Interviewer: The target is a DUF4304 domain-containing protein from an unclassified Mesorhizobium: MAENEHGRIIASQAKIVLKPAGFRRKGQSRIWIADRGFWLSVVEFQPSSWSKGTYLNVAVHWLWGSLPETITFDRFERIGQFVPFESPAQFLPAVDQMAKKVVEIDQVHRSMFPSVQATAKILVNEIAAGRLRRVGGLPRRGGGRFGW

The starting minibinder is: MRDSLRELRNRYALEMVQALISAFVEDSDSISDVRLSKDPETGDDRLTFVVRLKGRRLEIEIIRDAETGAYDVRSREID

Here is the predicted structure of the unmutated complex.
């Protein structure tokens, strides 16, 4: 169950910081989603099976690819390192900082992807540079697959 | 008002694929080997073409899933 102290701190700080930026929590999960039109801004506070704490994953999900009921991490980035839970006094400001970093990254993505046409040009440039081989499509093995 | 994920995908799928094709056409030095086909088992539509883009030859593959309408766009470098 994610109702331990560090999970509660994650949920409360994410709500304070992300909700004003247009994110909504997906059910009771550690995933938050903001509707940006033809794409979704996706955040995951990923737990570790080994220790208390969290990773921060940020992704873009394109609404023109993938299976109809699946949200995939089409542009995925893990931000920073695992942040261990050592105490509420240490963990609360760390999670607050993580959530604020999400808002900054979301703002960068919103400026990068202002229209379908501008986004297509960016993706073609990334393909040409060899930084990208696939745009949309079938889900990757495991992880990042979920519905609304 | 909430849209289902399916409705959102249908709204944007064709627009994005058209935008990607247009960007490839605009930015490439050449386009060749255009093929259209339909997978007889799945009914999926498949478009492939080769571009020369910034000194590289790339095969671009666009597949439309017949059941869902979703698109998959892939590239691979070729000799």
């Amino acid at each position: 169950m994610a109702e331990n102290e560090h999970g509660r701190i994650i949920a409360s700080q994410a709500k304070i910081v992300l909700k004003p930026a247009g994110f909504r929590r997906k059910g009771q999960s550690r995933i938050w989603i903001a509707d940006r039109g033809f794409w979704l801004s996706v955040v995951e506070f990923q737990p570790s099976s080994w220790s208390k704490g969290t990773y921060l994953n940020v992704a873009v999900h394109w609404l023109w690819g993938s299976l109809p009921e699946t949200i995939t991490f089409d542009r995925f980035e893990r931000i920073g390192q695992f942040v261990p839970f050592e105490s509420p006094a240490q963990f609360l400001p760390a999670v607050d900082q993580m959530a604020k970093k999400v808002v900054e990254i979301d703002q960068v993505h919103r400026s990068m992807f202002p229209s379908v046409q501008a986004t297509a040009k960016i993706l073609v440039n990334e393909i040409a540079a060899g930084r990208l081989r696939r745009v949309g499509g079938l889900p990757r093995r495991g992880g990042g697959r979920f519905g609304w | 008002m909430r849209d289902s994920l399916r409705e959102l995908r249908n709204r944007y799928a064709l627009e994005m694929v058209q935008a990607l094709i247009s960007a490839f056409v605009e930015d490439s030095d050449s386009i060749s080997d255009v093929r259209l086909s339909k997978d007889p088992e799945t009914g999926d539509d498949r478009l492939t073409f080769v571009v020369r883009l910034k000194g590289r030859r790339l095969e671009i593959e666009i597949i439309r899933d017949a059941e869902t309408g979703a698109y998959d766009v892939r590239s691979r470098e070729i000799d």

Where do they meet?

Designer: The binder's first helix lies against the target's V116–A129 helix and loops around F38 and W64–P68. Its last strand pairs with the target's R133–V135. All structures and binding outcomes here are computed predictions, not measurements.

Interviewer: What happens to binding in the E15Q+T68S+V73L variant?

Designer: Binder E15 touches target V116, T68 touches L67 and P68, and V73 pairs with V135. Predicted binding stays put. The first two contacts fade, but L73 keeps the backbone pairing. The start remains the running best.

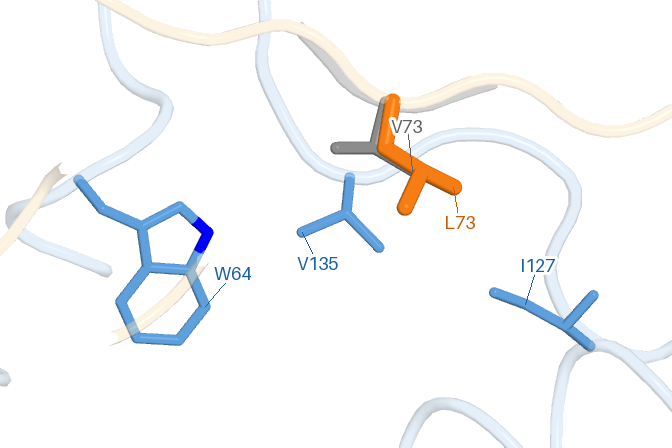
V73L near target W64, I127 and V135, with the old side chain gray, the new one orange and target residues blue. Here and below, any dashes link polar atoms that lie close in one sampled model; some don't hold up in repeat predictions, and the text doesn't count them.

Interviewer: What if we go with A19V+L20D+T68V+Y71N?

Designer: Binder A19 meets target V116, L20 meets A120 and L123, T68 meets L67 and P68, and Y71 grazes W64. Predicted binding gets far weaker, with no reliable placement of the binder. Putting aspartate's charge against a hydrophobic patch is a plausible cause.

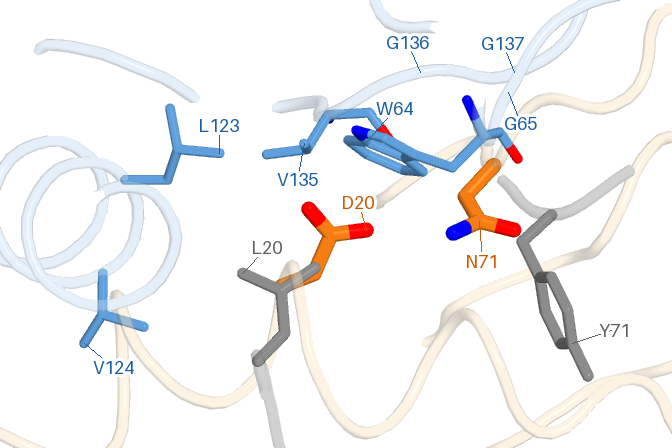
L20D+Y71N, overlaid on the earlier pose, near target W64, L123 and V124.

Interviewer: Say we engineer in E15L+F24V+R56H+Y71L. Gain, loss or no real change?

Designer: Binder F24 covers target V124 and I127, R56 hydrogen-bonds to A128's backbone, E15 touches V116, and Y71 skims W64. A predicted loss. L71 gains a backbone bond to W64, but the shorter V24 and H56 give up I127 and A128, which may outweigh it.

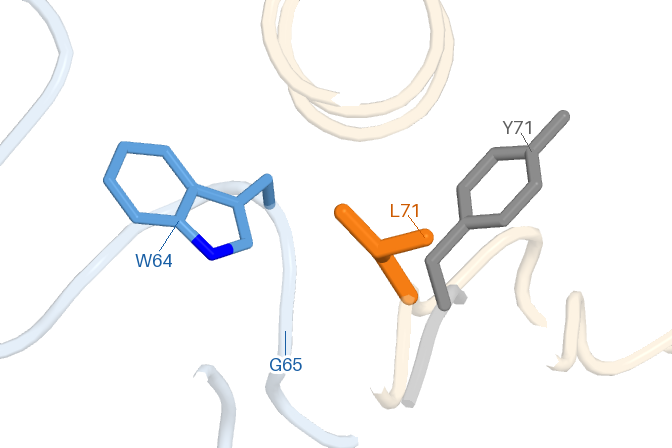
Y71L beside target W64 and G65.

Interviewer: How does R56Y+V73W+R74Y fare?

Designer: Binder R56 and V73 bond to the backbone at target A128 and V135, while R74 lies against the like-charged R134. Binding likely goes down. Y74 removes that repulsion, but both backbone bonds disappear, perhaps the greater cost.

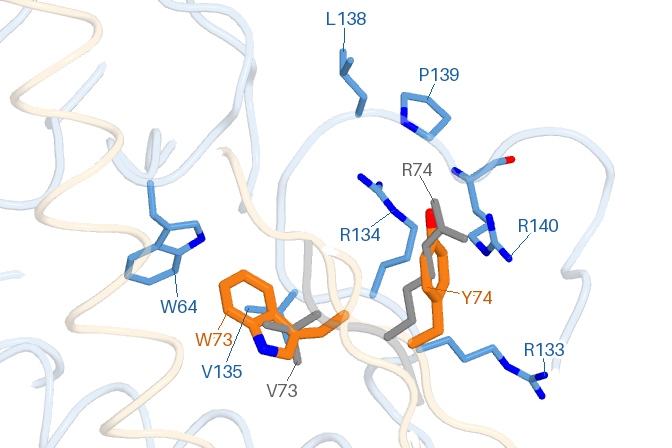
R74Y+V73W near target W64, R134, V135 and R140.

Interviewer: What happens with D27A+V51A+K54R+E61N?

Designer: Binder D27 forms a salt bridge with target K121, K54 touches A128, and the others have no lasting contact. Predicted binding is roughly unchanged. The bridge goes and R54 adds a hydrogen bond to N125, possibly an even trade.

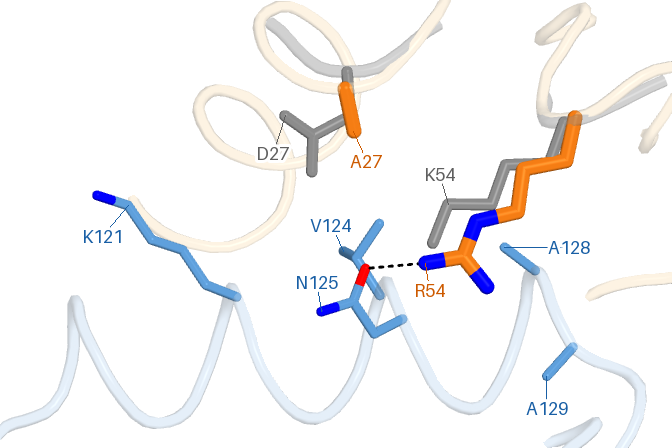
K54R+D27A near target K121, N125 and A128.

Interviewer: Gain or loss with Y12L+T48S+E61L?

Designer: Binder Y12 rests on target G37 and F38, while T48 and E61 make no regular contact. A predicted gain, and these substitutions carry forward in the running best. L12 nestles among target F38, L63 and W64, and binder L61 reaches target W148. Both plausibly bury more hydrophobic surface, though neither is tested alone.

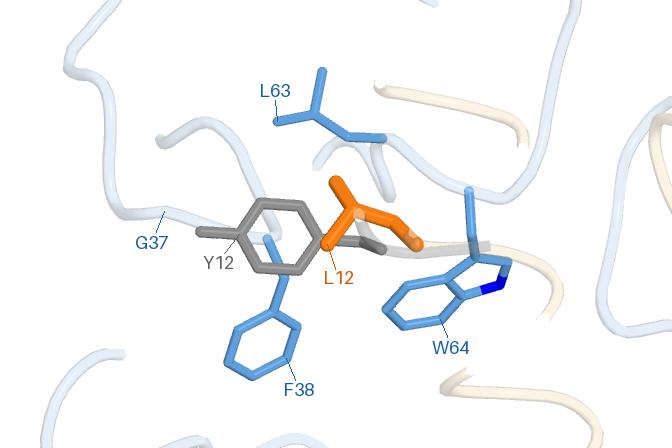
Y12L among target G37, F38, L63 and W64.

Interviewer: What does R9Y+E26S+R56Q do?

Designer: Binder R9 hydrogen-bonds to target H61 and the backbone of L63, P68 and T70. E26 bridges to K121, and R56 bonds to A128. Binding likely drops. S26 keeps a hydrogen bond to K121, but both arginines' bonds vanish, suggesting their long, donor-rich side chains suit these exposed backbones.

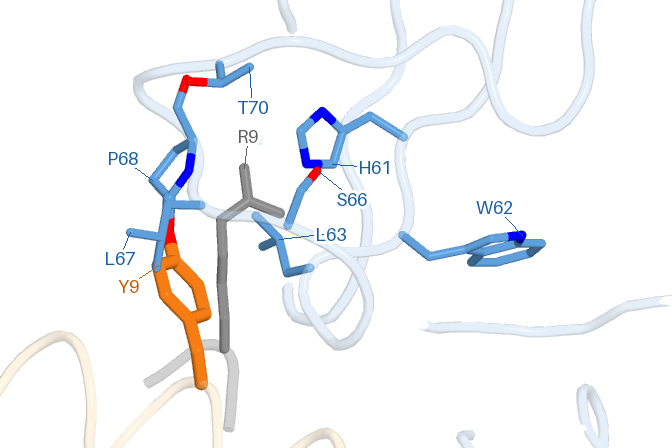
R9Y near target H61, L63, L67 and P68.

Interviewer: And if we go with L5F+A13I+D72T+R74Y?

Designer: Binder L5 touches target E69, A13 touches W64, D72 bridges to R134, and R74 sits by R134 and W148. Predicted binding hardly moves. F5 and I13 keep the same partners. Losing both an attraction and a repulsion at R134 may cancel out.

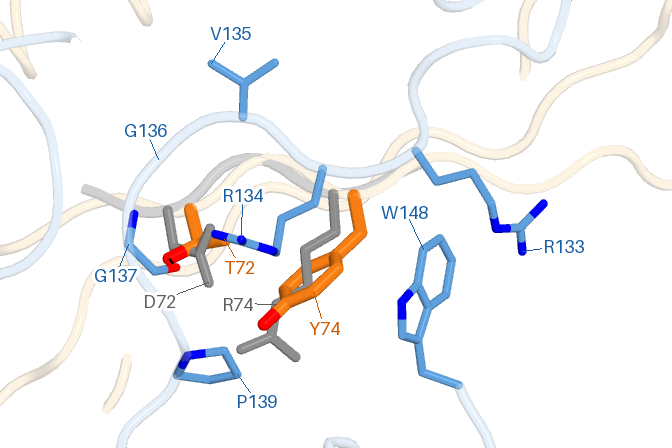
R74Y+D72T near target R134, G137 and W148.

Interviewer: Say we introduce A70G+D72E+V73L. Any change?

Designer: Binder A70 and D72 touch target L138, D72 also bridges to R134, and V73 pairs with V135. No real change is predicted. E72 keeps the bridge while reaching G136 and G137, and L73 keeps the pairing, so the strand's attachments seem preserved.

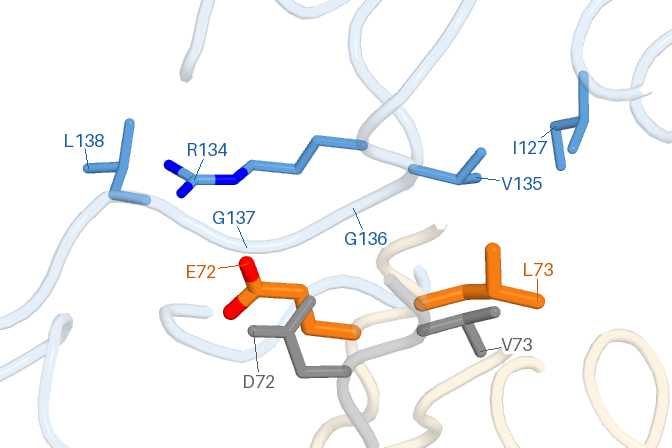
D72E+V73L near target R134, V135, G136 and G137.

Interviewer: What happens to binding in R9I+F24L+L53R+R74F?

Designer: Binder R9 grips the target's L63–T70 loop, F24 covers V124 and I127, L53 touches A128, and R74 touches W148. It likely falls sharply. The binder shifts, I9 has none of arginine's hydrogen bonds, L24 loses I127, and R53 disengages. Weakening both ends of the helix together may explain it.

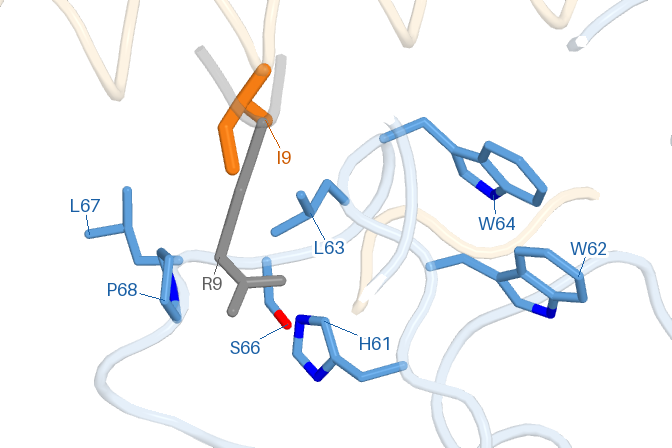
R9I near target L63, W64 and P68.

Interviewer: What if we choose R9H+A13K+V73F?

Designer: Binder R9 holds that same loop, A13 touches target W64, and V73 pairs with V135. Predicted binding weakens. H9 bonds to the backbone of L63 and S66 but not P68, while the others keep their partners. Histidine may be too short, or lysine may suit hydrophobic W64 poorly.

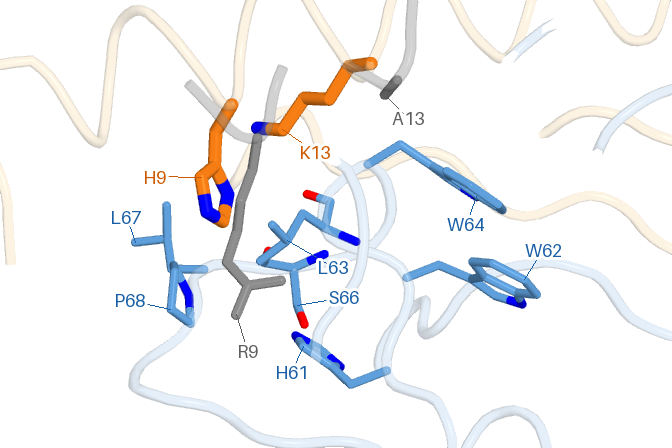
R9H+A13K near target L63, W64, S66 and P68.

Interviewer: Gain, loss or neither for M16S+E59R+D72N?

Designer: Binder M16 spans target W64, V116, T119 and A120. E59 touches W148, and D72 bridges to R134. A large predicted loss. S16 reaches only W64, probably leaving a hollow mid-interface. N72 also loses the bridge, though an earlier candidate tolerates that.

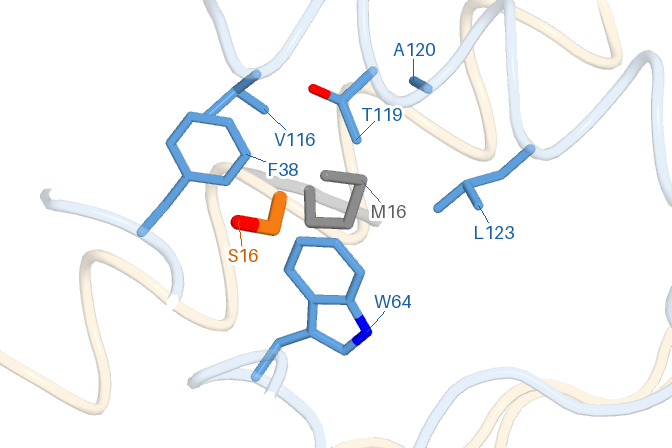
M16S near target W64, V116, T119 and A120.

Interviewer: How about R9F+E41Q+A70M+S75E?

Designer: Binder R9 bonds to the target's P68 loop, A70 touches L138, S75 bonds to R133, and E41 has no regular partner. Binding likely declines. M70 spreads across W64–L67, but F9 cannot supply arginine's hydrogen bonds and E75 loses the strand pairing. Either could be responsible.

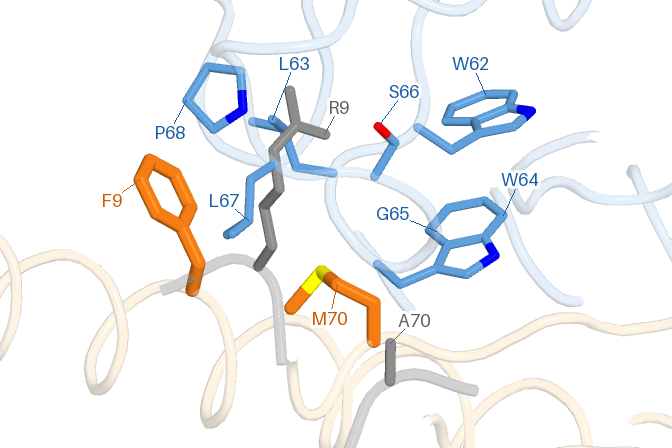
R9F+A70M along the target's W62–P68 stretch.

Interviewer: What happens if we go with R6F+A23Q+S75A?

Designer: Binder R6 brushes target P68, A23 touches K121 and V124, and S75 bonds to R133. Nothing much, by prediction. F6 stays peripheral and Q23 adds a hydrogen bond to Q117. A75 keeps the backbone pairing, suggesting serine's hydroxyl is dispensable.

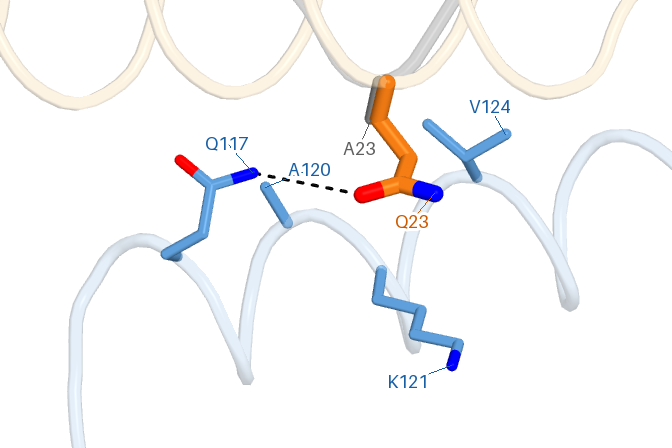
A23Q near target Q117, K121 and V124.

Interviewer: Say we build L61N+D65V+A70G+D72E. Gain or loss?

Designer: Binder L61 touches target W148, A70 touches L138, and D65 and D72 bridge to R141 and R134. No real change is expected. N61 releases W148, V65 trades its bridge for contact with L138, and E72 retains R134. So L61 may not be essential.

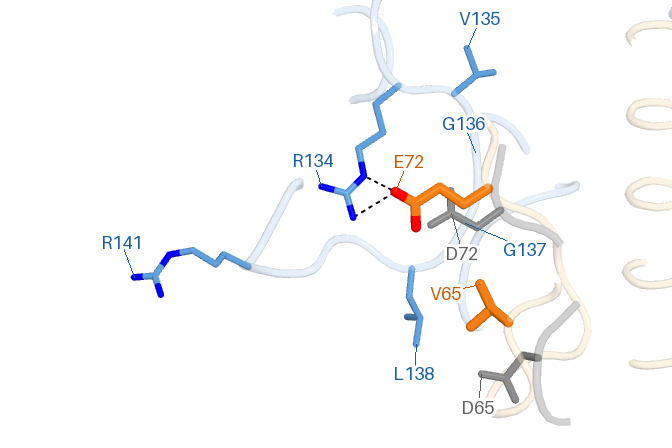
D72E+D65V near target R134, L138 and R141.

Interviewer: What happens to binding with K54R+A70G+Y71V+D72E?

Designer: Binder K54 touches target A128, A70 touches L138, Y71 grazes W64 and L138, and D72 bridges to R134. It likely goes up, and this becomes the running best. R54 bonds to N125, E72 keeps the bridge, and V71 forms backbone bonds with W64 and S66. The other substitutions appear in earlier neutral candidates, so V71 may let the strand settle closer, though the combination could be what matters.

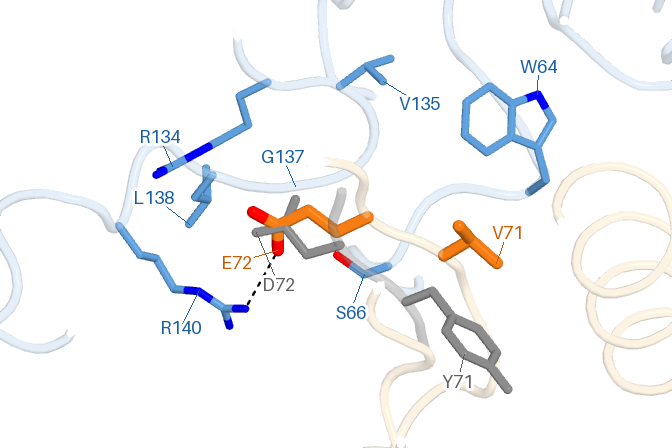
D72E+Y71V near target W64, S66, R134 and G137.

Interviewer: What if we try L20R+E26S+D39E?

Designer: Binder L20 sits against target A120, E26 bridges to K121, and D39 has no lasting contact. Predicted binding gets much weaker. S26 loses K121, and R20 brings charge against A120 and L123. Together with the aspartate candidate, this suggests that patch disfavors either charge.

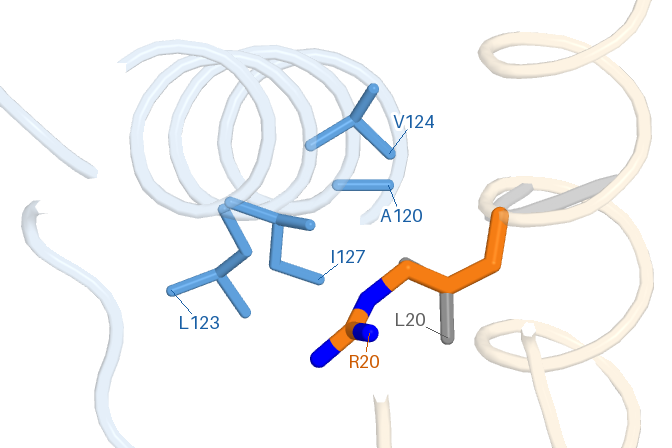
L20R near target A120, L123, V124 and I127.

Interviewer: Gain, loss or no change for E15Y+E72D+R76Y?

Designer: Binder E15 touches target V116 and bonds to Q117, E72 bridges to R134, and R76 touches W148. A predicted loss. Y15 loses Q117, Y76 leaves W148, and D72 bonds to S66 instead of R134. Aspartate makes that bridge in earlier designs, so glutamate's reach may matter only in this arrangement.

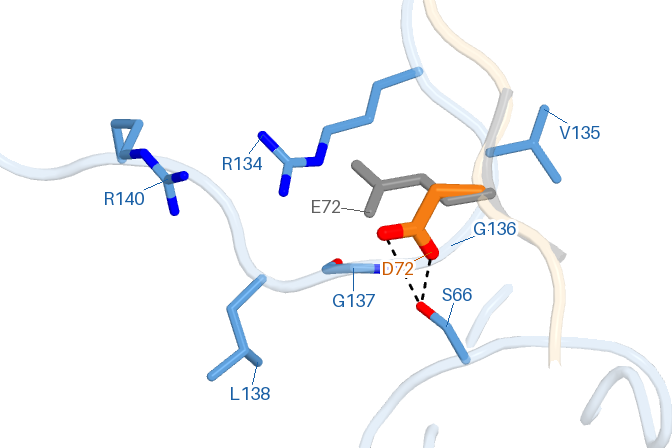
E72D near target S66, R134 and G137.

Interviewer: Which design is best overall?

Designer: The one carrying Y12L+T48S+K54R+E61L+A70G+Y71V+D72E, with a confidently modelled interface and far better predicted binding than the start: MRDSLRELRNRLALEMVQALISAFVEDSDSISDVRLSKDPETGDDRLSFVVRLRGRRLEILIIRDAETGGVEVRSREID

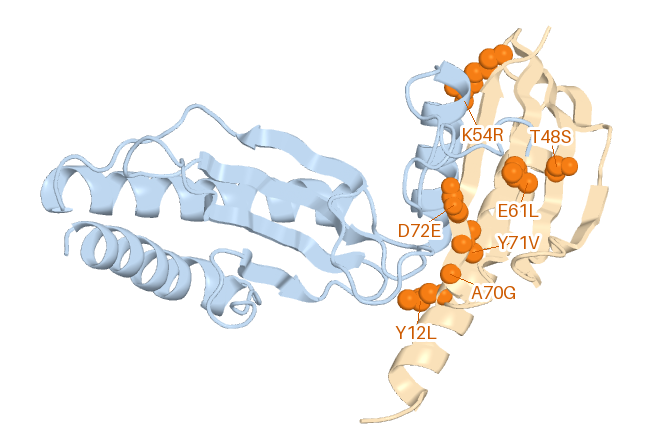
The whole final complex, with the target pale blue, the binder pale orange and side chains that differ from the start as orange spheres.

Interviewer: So what does this target want?

Designer: The predictions favor a hydrophobic face on the binder's helix: L12 against target F38 and W64, M16 spanning W64 and V116–A120, L20 on A120, and F24 on V124. Around it, they favor binder arginines at 9 and 56 for the target's exposed backbone, and glutamate at 26 for K121. Along the last strand, they favor backbone pairing at binder 71, 73 and 75, with valine at 71 and glutamate at 72 facing target R134.

They argue against charge at binder 20, smaller side chains at 16 or 24, replacing R9 or R56, and disrupting the strand pairing. Since substitutions always come in groups, each preference is an inference.